# Mutating a minibinder against a bacterial OsmC family protein

The target was an OsmC family protein from bacteria.

Target sequence: MESKVVWKGGMAFTGSVAGSGYLIPLDSDEEVGGRDLGFRPLQLFAIGLVGCTGMDVISILQKKRVEVTDFEVSAEIERAEQHPKIFTKILLTYKVTGKNIYRKDVERAVELSENKYCPAQAMLVKSAEISHQIIIEEKE

Starting binder sequence: GLTIKELNEELKDSAKDILDDPEAVQQVVDMMLNGAEDADDVDDVFMLLIMLADEDDVSPGVKKVLEEALDTVAEELKRRRQ

This is the structural model for those sequences.
Amino acid sequence: MESKVVWKGGMAFTGSVAGSGYLIPLDSDEEVGGRDLGFRPLQLFAIGLVGCTGMDVISILQKKRVEVTDFEVSAEIERAEQHPKIFTKILLTYKVTGKNIYRKDVERAVELSENKYCPAQAMLVKSAEISHQIIIEEKE
Amino acid sequence: GLTIKELNEELKDSAKDILDDPEAVQQVVDMMLNGAEDADDVDDVFMLLIMLADEDDVSPGVKKVLEEALDTVAEELKRRRQ
Repeated sequence: MESKVVWKGGMAFTGSVAGSGYLIPLDSDEEVGGRDLGFRPLQLFAIGLVGCTGMDVISILQKKRVEVTDFEVSAEIERAEQHPKIFTKILLTYKVTGKNIYRKDVERAVELSENKYCPAQAMLVKSAEISHQIIIEEKE
Repeated sequence: GLTIKELNEELKDSAKDILDDPEAVQQVVDMMLNGAEDADDVDDVFMLLIMLADEDDVSPGVKKVLEEALDTVAEELKRRRQ
């Protein structure tokens, strides 16, 4: 995997990964010279985390033929008070909506992602305390 | 049901020797399903198959058997839960 950012003036950058064809806008807020025209770099770490484990979980549930109609993964993040202001605590929330959802299926999918498959979580757990919660909503 | 740690140990003990032989993999899957007493046992089989299918040394033929087995086990799990 080869990635780069290209400076576009001010605090703005365009990020890319070789061969993908996708571009990601990066910027900062006005107090540090930006124009809020893109993601803060650290926000991409957070999105990468919830996306990584979210893909693990939905893949497992789909293979189990669990009838999921809506799914989201979110993160509530605490950062250090002093520089570098790393992530120190992360609460992941897996919200699964569907029909006939067995909680154990979601719990085991999350456990498999957490303990075996999610490289984003495996990297971040070295410097942050990560916990999770599961919300299941039944759909008629 | 088994934890992921316990399932990883089961994977190391039972499955690595057969990763090149699709017929042997099918026989092991059949044995595990025949030994399953309840839905939790069937779910353990499903979770083992997921982890086995992701092993680096799995041949394309074995991977196909494992993916077909996942469908069968998922259907059996639903049947046992009603």

All structures here were modeled, and every effect on binding is a computed estimate that has not been tested by experiment.

## The binder's third and fourth helices

The first mutant added D40Y+M51I+D54S to the starting design, which served as the parent, meaning the best design so far. In binder helix 3, D40 had formed a salt bridge with target K104, M51 had rested against target L112 and K116, and D54 had touched and hydrogen-bonded to target Y117. The mutant underperformed in silico. I51 and S54 kept the same partners, but Y40 only grazed K104, making the lost charge pair a plausible cause.

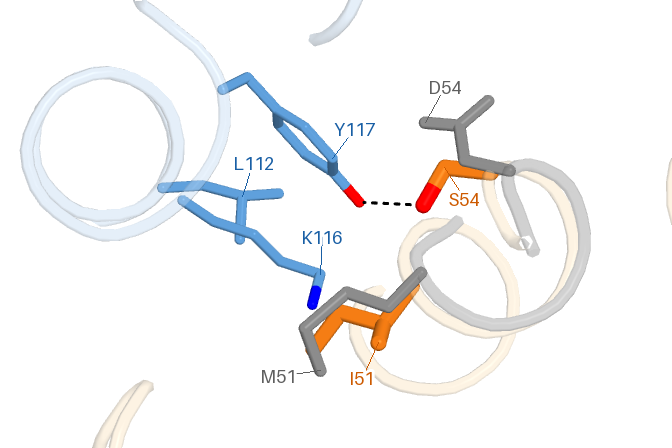
M51I and D54S are shown with old side chains in gray, new ones in orange, and target L112, K116 and Y117 in blue. Dashes in these pictures mark polar contacts in a single prediction; the text goes by what most predictions agree on, which may be fewer bonds.

G61E changed a helix 4 residue that had no persistent contact with the target. The predicted effect was neutral, and the parent was retained. The glutamate found no partner either.

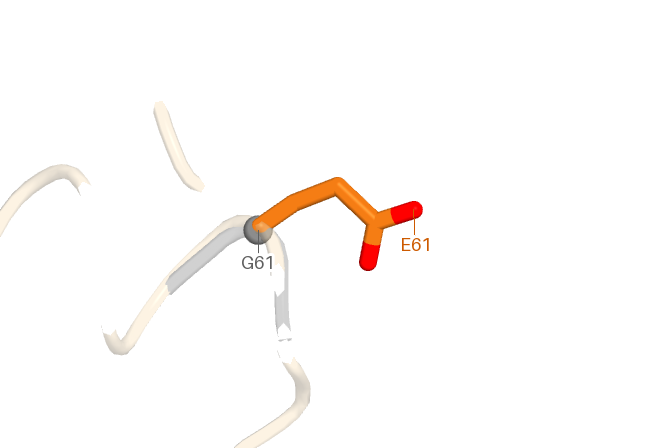
G61E is shown with no target residue near enough to draw.

D40Y+D43N removed two acids from helix 3. D40 had paired with target K104, while D43 had bridged target K64 and R108, close to the like charge of target D105. This mutant underperformed badly in silico and could not be placed reliably on the target. Presumably this basic patch needed the negative charges, though their separate contributions were unresolved.

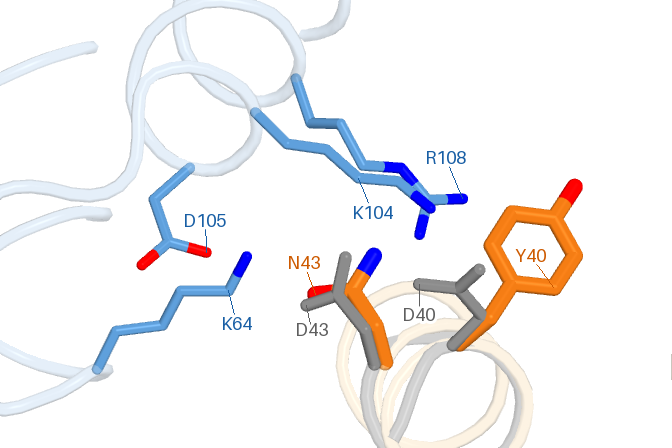
D43N and D40Y are overlaid on the parent's pose beside target K64, K104, D105 and R108.

E6A+E67D altered glutamates in helices 1 and 4, neither of which had steadily touched the target. The predicted effect was positive, and the mutant became the parent. A6 remained without a partner, whereas D67 formed a salt bridge and a backbone hydrogen bond with target R65. Packing shifted elsewhere too: some contacts dropped out, while binder I4 reached target N115 and binder I50 reached target I60 and K64. The shorter acid may have suited R65 better, but it was not tested apart from E6A.

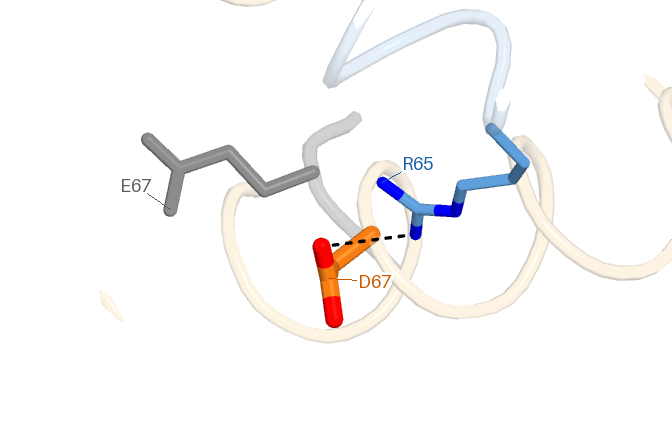
E67D is shown beside target R65.

## Around target K64 and R108

In L2Y+D43E, the old leucine had made a backbone hydrogen bond with target R108, and the old aspartate had paired with target K64 and R108. The predicted effect was strongly negative. E43 preserved those salt bridges, but Y2 disengaged and binder I4 lost its packing against target E111, L112 and N115. Either larger side chain could have displaced the binder's N-terminal segment.

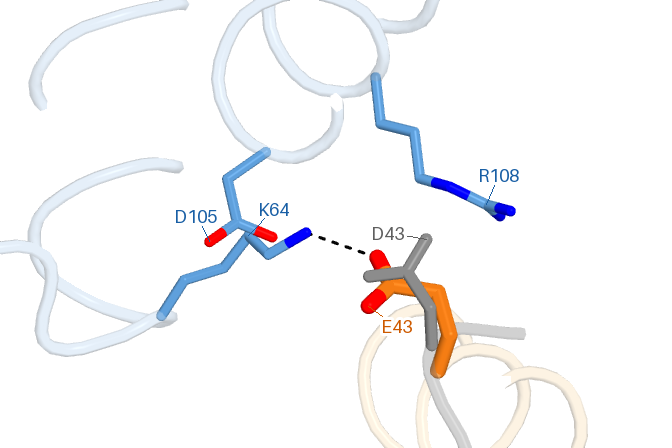
D43E is shown with target K64, D105 and R108.

Next came L2F+F46L+R81M. Besides the backbone bond from L2 to target R108, this involved F46, which had lain against target K64, and R81, which had touched target Y102 and paired with target D105. The combination underperformed the parent in silico. F2 and L46 retained their contacts, while M81 stayed on Y102 without the salt bridge. That missing charge may have mattered, as may the lost packing of binder I4 on target N115 and binder L70 on target K63.

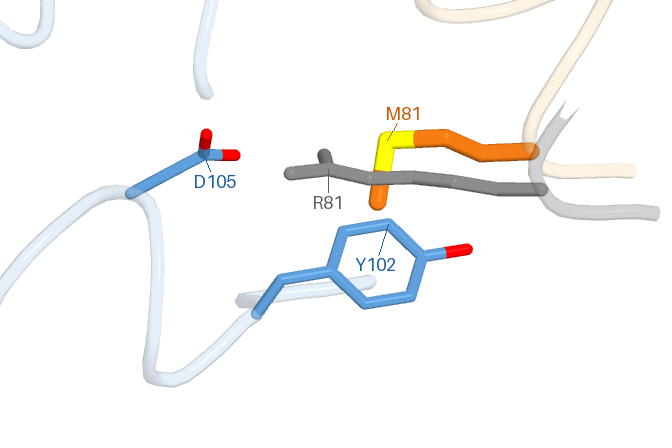
R81M is shown with target Y102 and D105.

F46E alone replaced the aromatic ring lying against target K64. It outperformed the parent in silico and was carried forward. E46 still packed against the lysine and added a salt bridge to it, despite sitting near acidic target D105. Lysine has a hydrocarbon stem and a charged tip, and glutamate apparently complemented both.

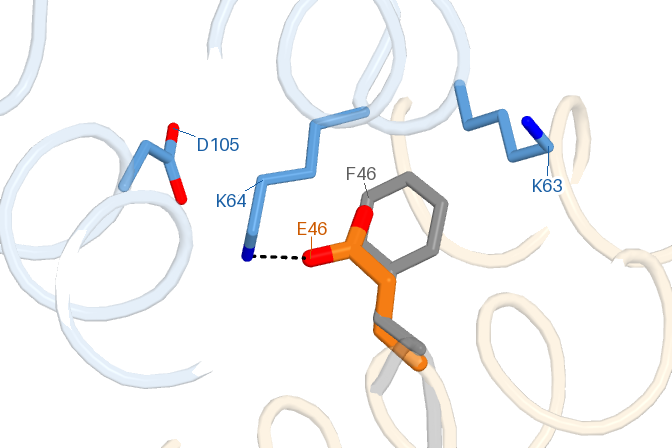
F46E is shown with target K63, K64 and D105.

N8E+E46W changed N8, which had hydrogen-bonded to target K116, and the glutamate paired with target K64. The predicted effect was negative. E8 formed a salt bridge with K116, but W46 offered K64 only packing. Losing a polar partner for K64 probably outweighed any gain in helix 1.

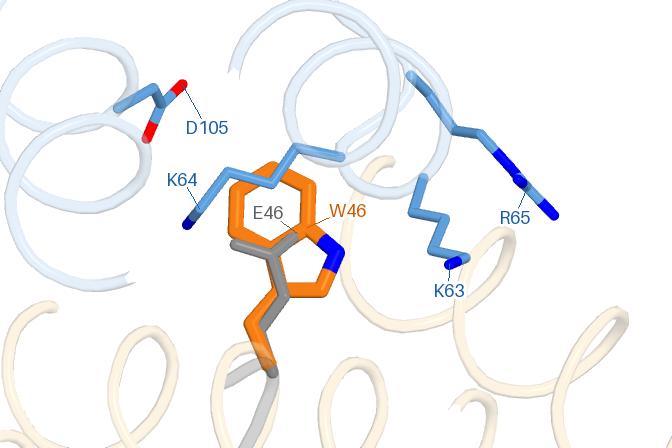
E46W is shown with target K63, K64, R65 and D105.

## Target K63, R65 and their neighbors

A53V+L70Y+R81K altered two residues near target K63, which A53 had brushed and L70 had packed against, along with the arginine contacting target Y102 and D105. In silico, the mutant underperformed by a wide margin. V53 made no lasting contact, Y70 hydrogen-bonded to the target backbone at K63 and K64, and K81 kept the arginine's partners. Although other polar contacts appeared, binder I50 left target I60 and binder D67 lost its backbone bond with target R65. The added bulk may have disturbed how the helices sat.

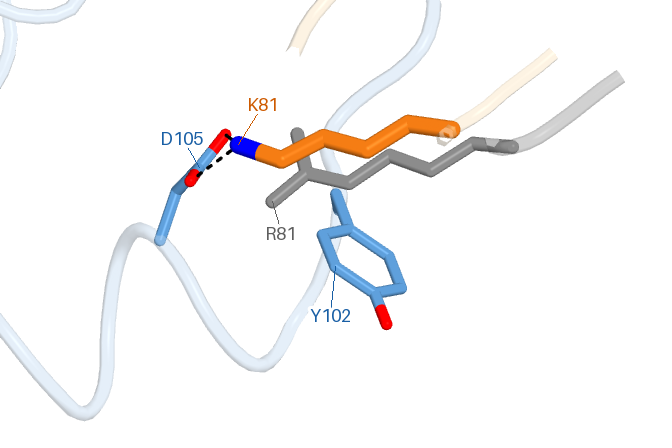
R81K is shown beside target Y102 and D105.

D43E was then tried alone, lengthening the acid that had bridged target K64 and R108. Its predicted effect was negative. E43 switched to target K104, binder L2 lost its bond to target R108, and binder I4 came away from target E111 and L112. The N-terminal segment had also loosened in L2Y+D43E, suggesting that one extra methylene could upset the fit even with charge conserved.

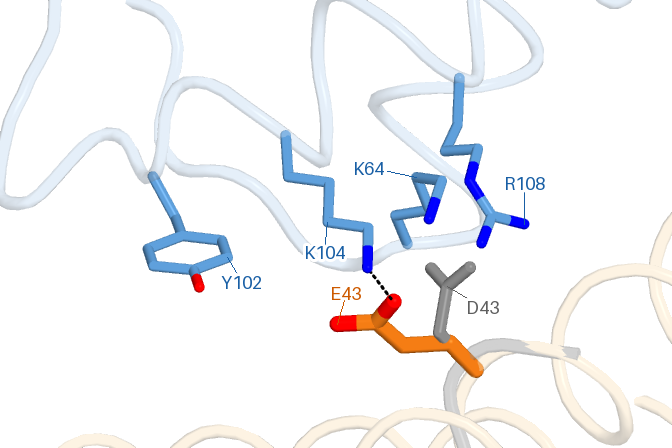
D43E is shown among target K64, Y102, K104 and R108.

L70Y by itself replaced the leucine resting on target K63. The mutant underperformed in silico. Y70 packed against both K63 and target R65, so the contacts did not explain the result.

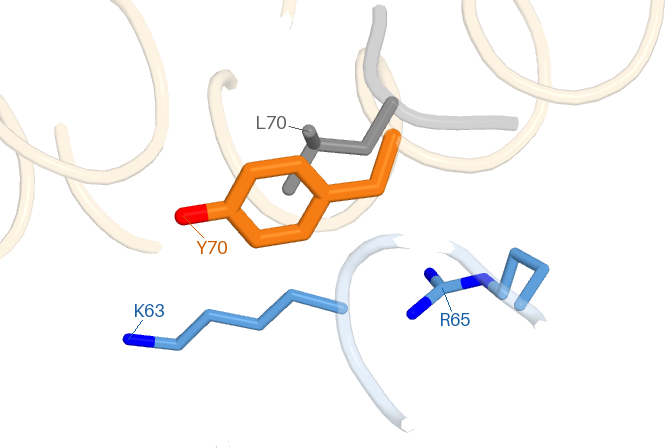
L70Y is shown with target K63 and R65.

E37K+V65T changed a loop residue and a helix 4 residue of the binder, both without stable target contacts. The mutant roughly matched the parent in silico and was not kept. Neither new residue engaged the target, which probably explained why even a charge reversal was tolerated.

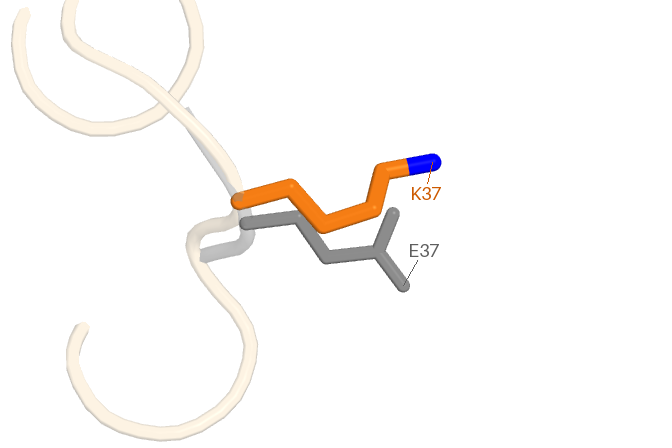
E37K is shown with no target residue close enough to include.

E46L+D71M+R81K changed the binder's salt-bridge partners for target K64, R65 and D105, respectively. A large negative effect was predicted. K81 maintained its charge pair, but L46 merely packed against K64 and M71 had no steady partner. Binder D67 also lost its backbone bond with R65, and binder I4 and I50 lost some packing. Replacing two acids with hydrophobic residues was the likely problem, even though binder E75 picked up a salt bridge with R65.

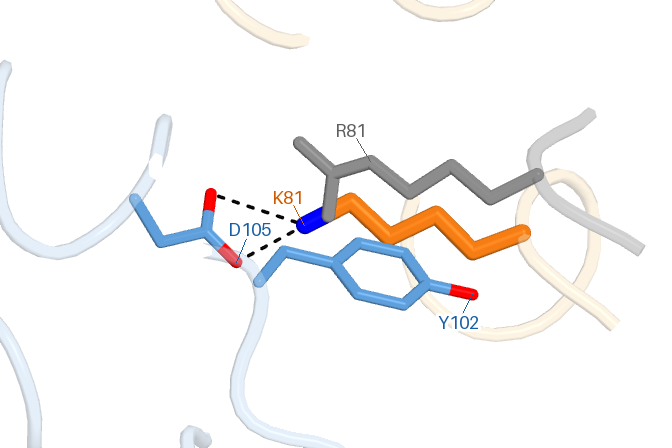
R81K is shown next to target Y102 and D105.

## The binder's N-terminal segment and the central contacts

In L2M+N8D+E46Q, the original residues had supplied a backbone bond to target R108, a hydrogen bond to target K116 and a salt bridge to target K64, respectively. The mutant outperformed the parent in silico and replaced it. M2 kept the backbone bond, D8 formed a salt bridge with K116, and Q46 packed against and hydrogen-bonded to K64. Glutamine may have satisfied the lysine without repelling target D105, while D8 added an attraction of its own. None of these mutations was tested separately.

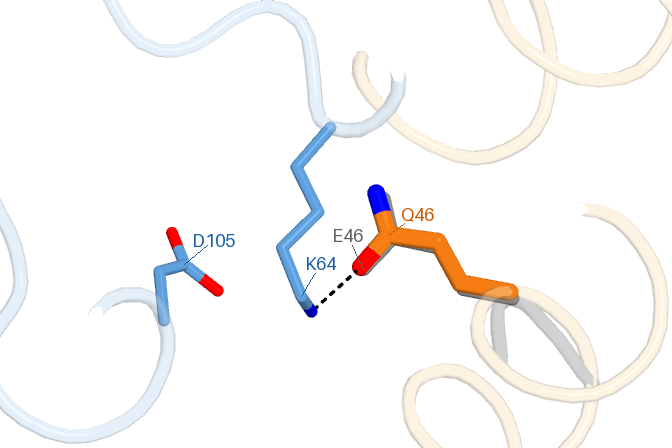
E46Q is shown with target K64 and D105.

T3S+E37K altered two binder loop residues: T3 had lightly touched target E111, and E37 had lacked a regular partner. Essentially no change was predicted, so the parent stayed. S3 remained marginal to the interface and K37 unengaged.

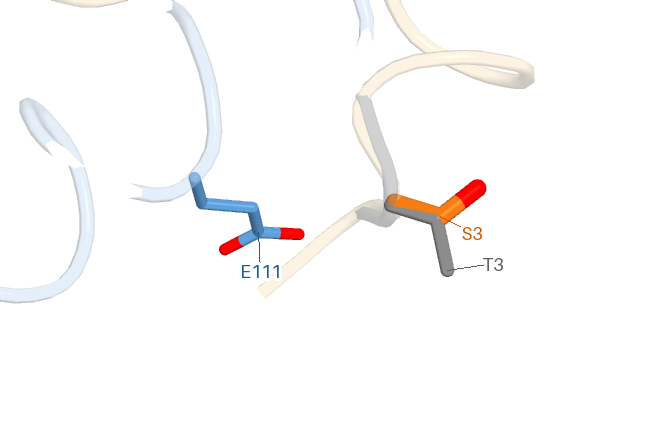
T3S is shown beside target E111.

I4M+I50T+D71M spanned three binder helices. I4 had packed against target E111, L112 and N115, I50 had packed against target I60, K63 and K64, and D71 had paired with target R65. The predicted effect was severely negative, and the bound arrangement was too uncertain to assign contacts. Reshaping one hydrophobic side chain, making another smaller and polar, and removing an acid could each have contributed.

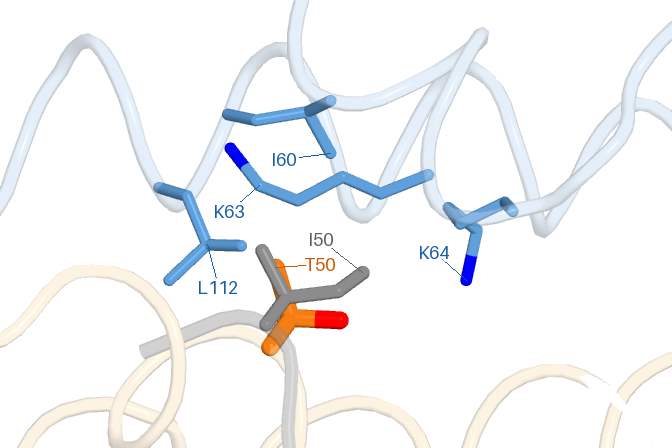
I50T is overlaid on the parent's pose with target I60, K63, K64 and L112.

T3S alone removed a methyl group from the threonine that had grazed target E111. It performed about like the parent in silico and was not adopted. Serine made the same glancing contact, suggesting that the methyl contributed little.

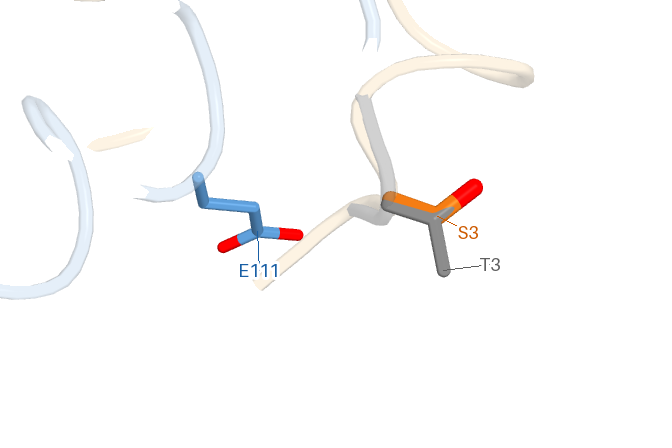
The single mutation T3S is shown with target E111.

## What the target wanted from a binder

The best design carried L2M+E6A+N8D+F46Q+E67D relative to the start, with position 46 having passed through glutamate. It far outperformed the starting design in silico, and its interface was predicted with confidence.

Final binder sequence: GMTIKALDEELKDSAKDILDDPEAVQQVVDMMLNGAEDADDVDDVQMLLIMLADEDDVSPGVKKVLDEALDTVAEELKRRRQ

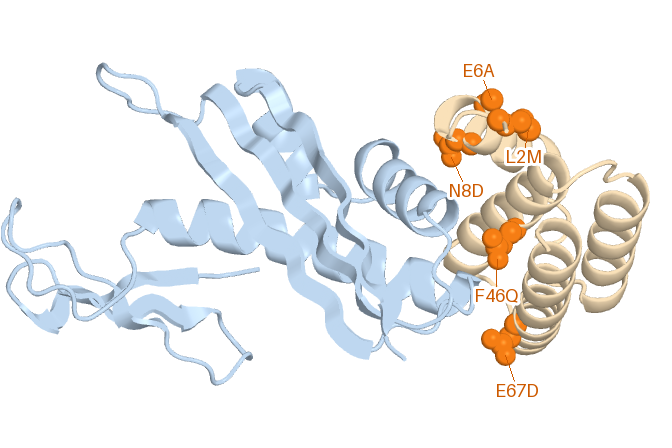
The whole final complex is shown with the target in pale blue, the binder in pale orange, and side chains that differ from the start as orange spheres.

The predictions favored well-placed acids against this lysine- and arginine-rich surface. Binder D8 paired with target K116, D40 with K104, D43 with K64 and R108, D44 with R108, and D67 and D71 with R65. Binder R81 supplied the opposite charge for target D105 while resting against target Y102. At binder position 46, glutamate or glutamine, able both to pack against and bond with target K64, was favored over hydrophobic residues.

The modeled hydrophobic contacts centered on binder I4, M47 and M51 around target L112, with binder I50 against target I60 and binder L70 against target K63. Mutants that lost packing at I4 or I50 underperformed, whereas the substitutions tried at binder positions 3, 37, 61 and 65 made little difference.

The predictions argued against lengthening binder D43 or placing tyrosine at position 70. On the less direct evidence of combined mutations, they also disfavored removing the binder's charges at positions 40, 43, 71 and 81. Overall, they favored polar side chains of the right reach, arranged so that the hydrophobic packing stayed intact.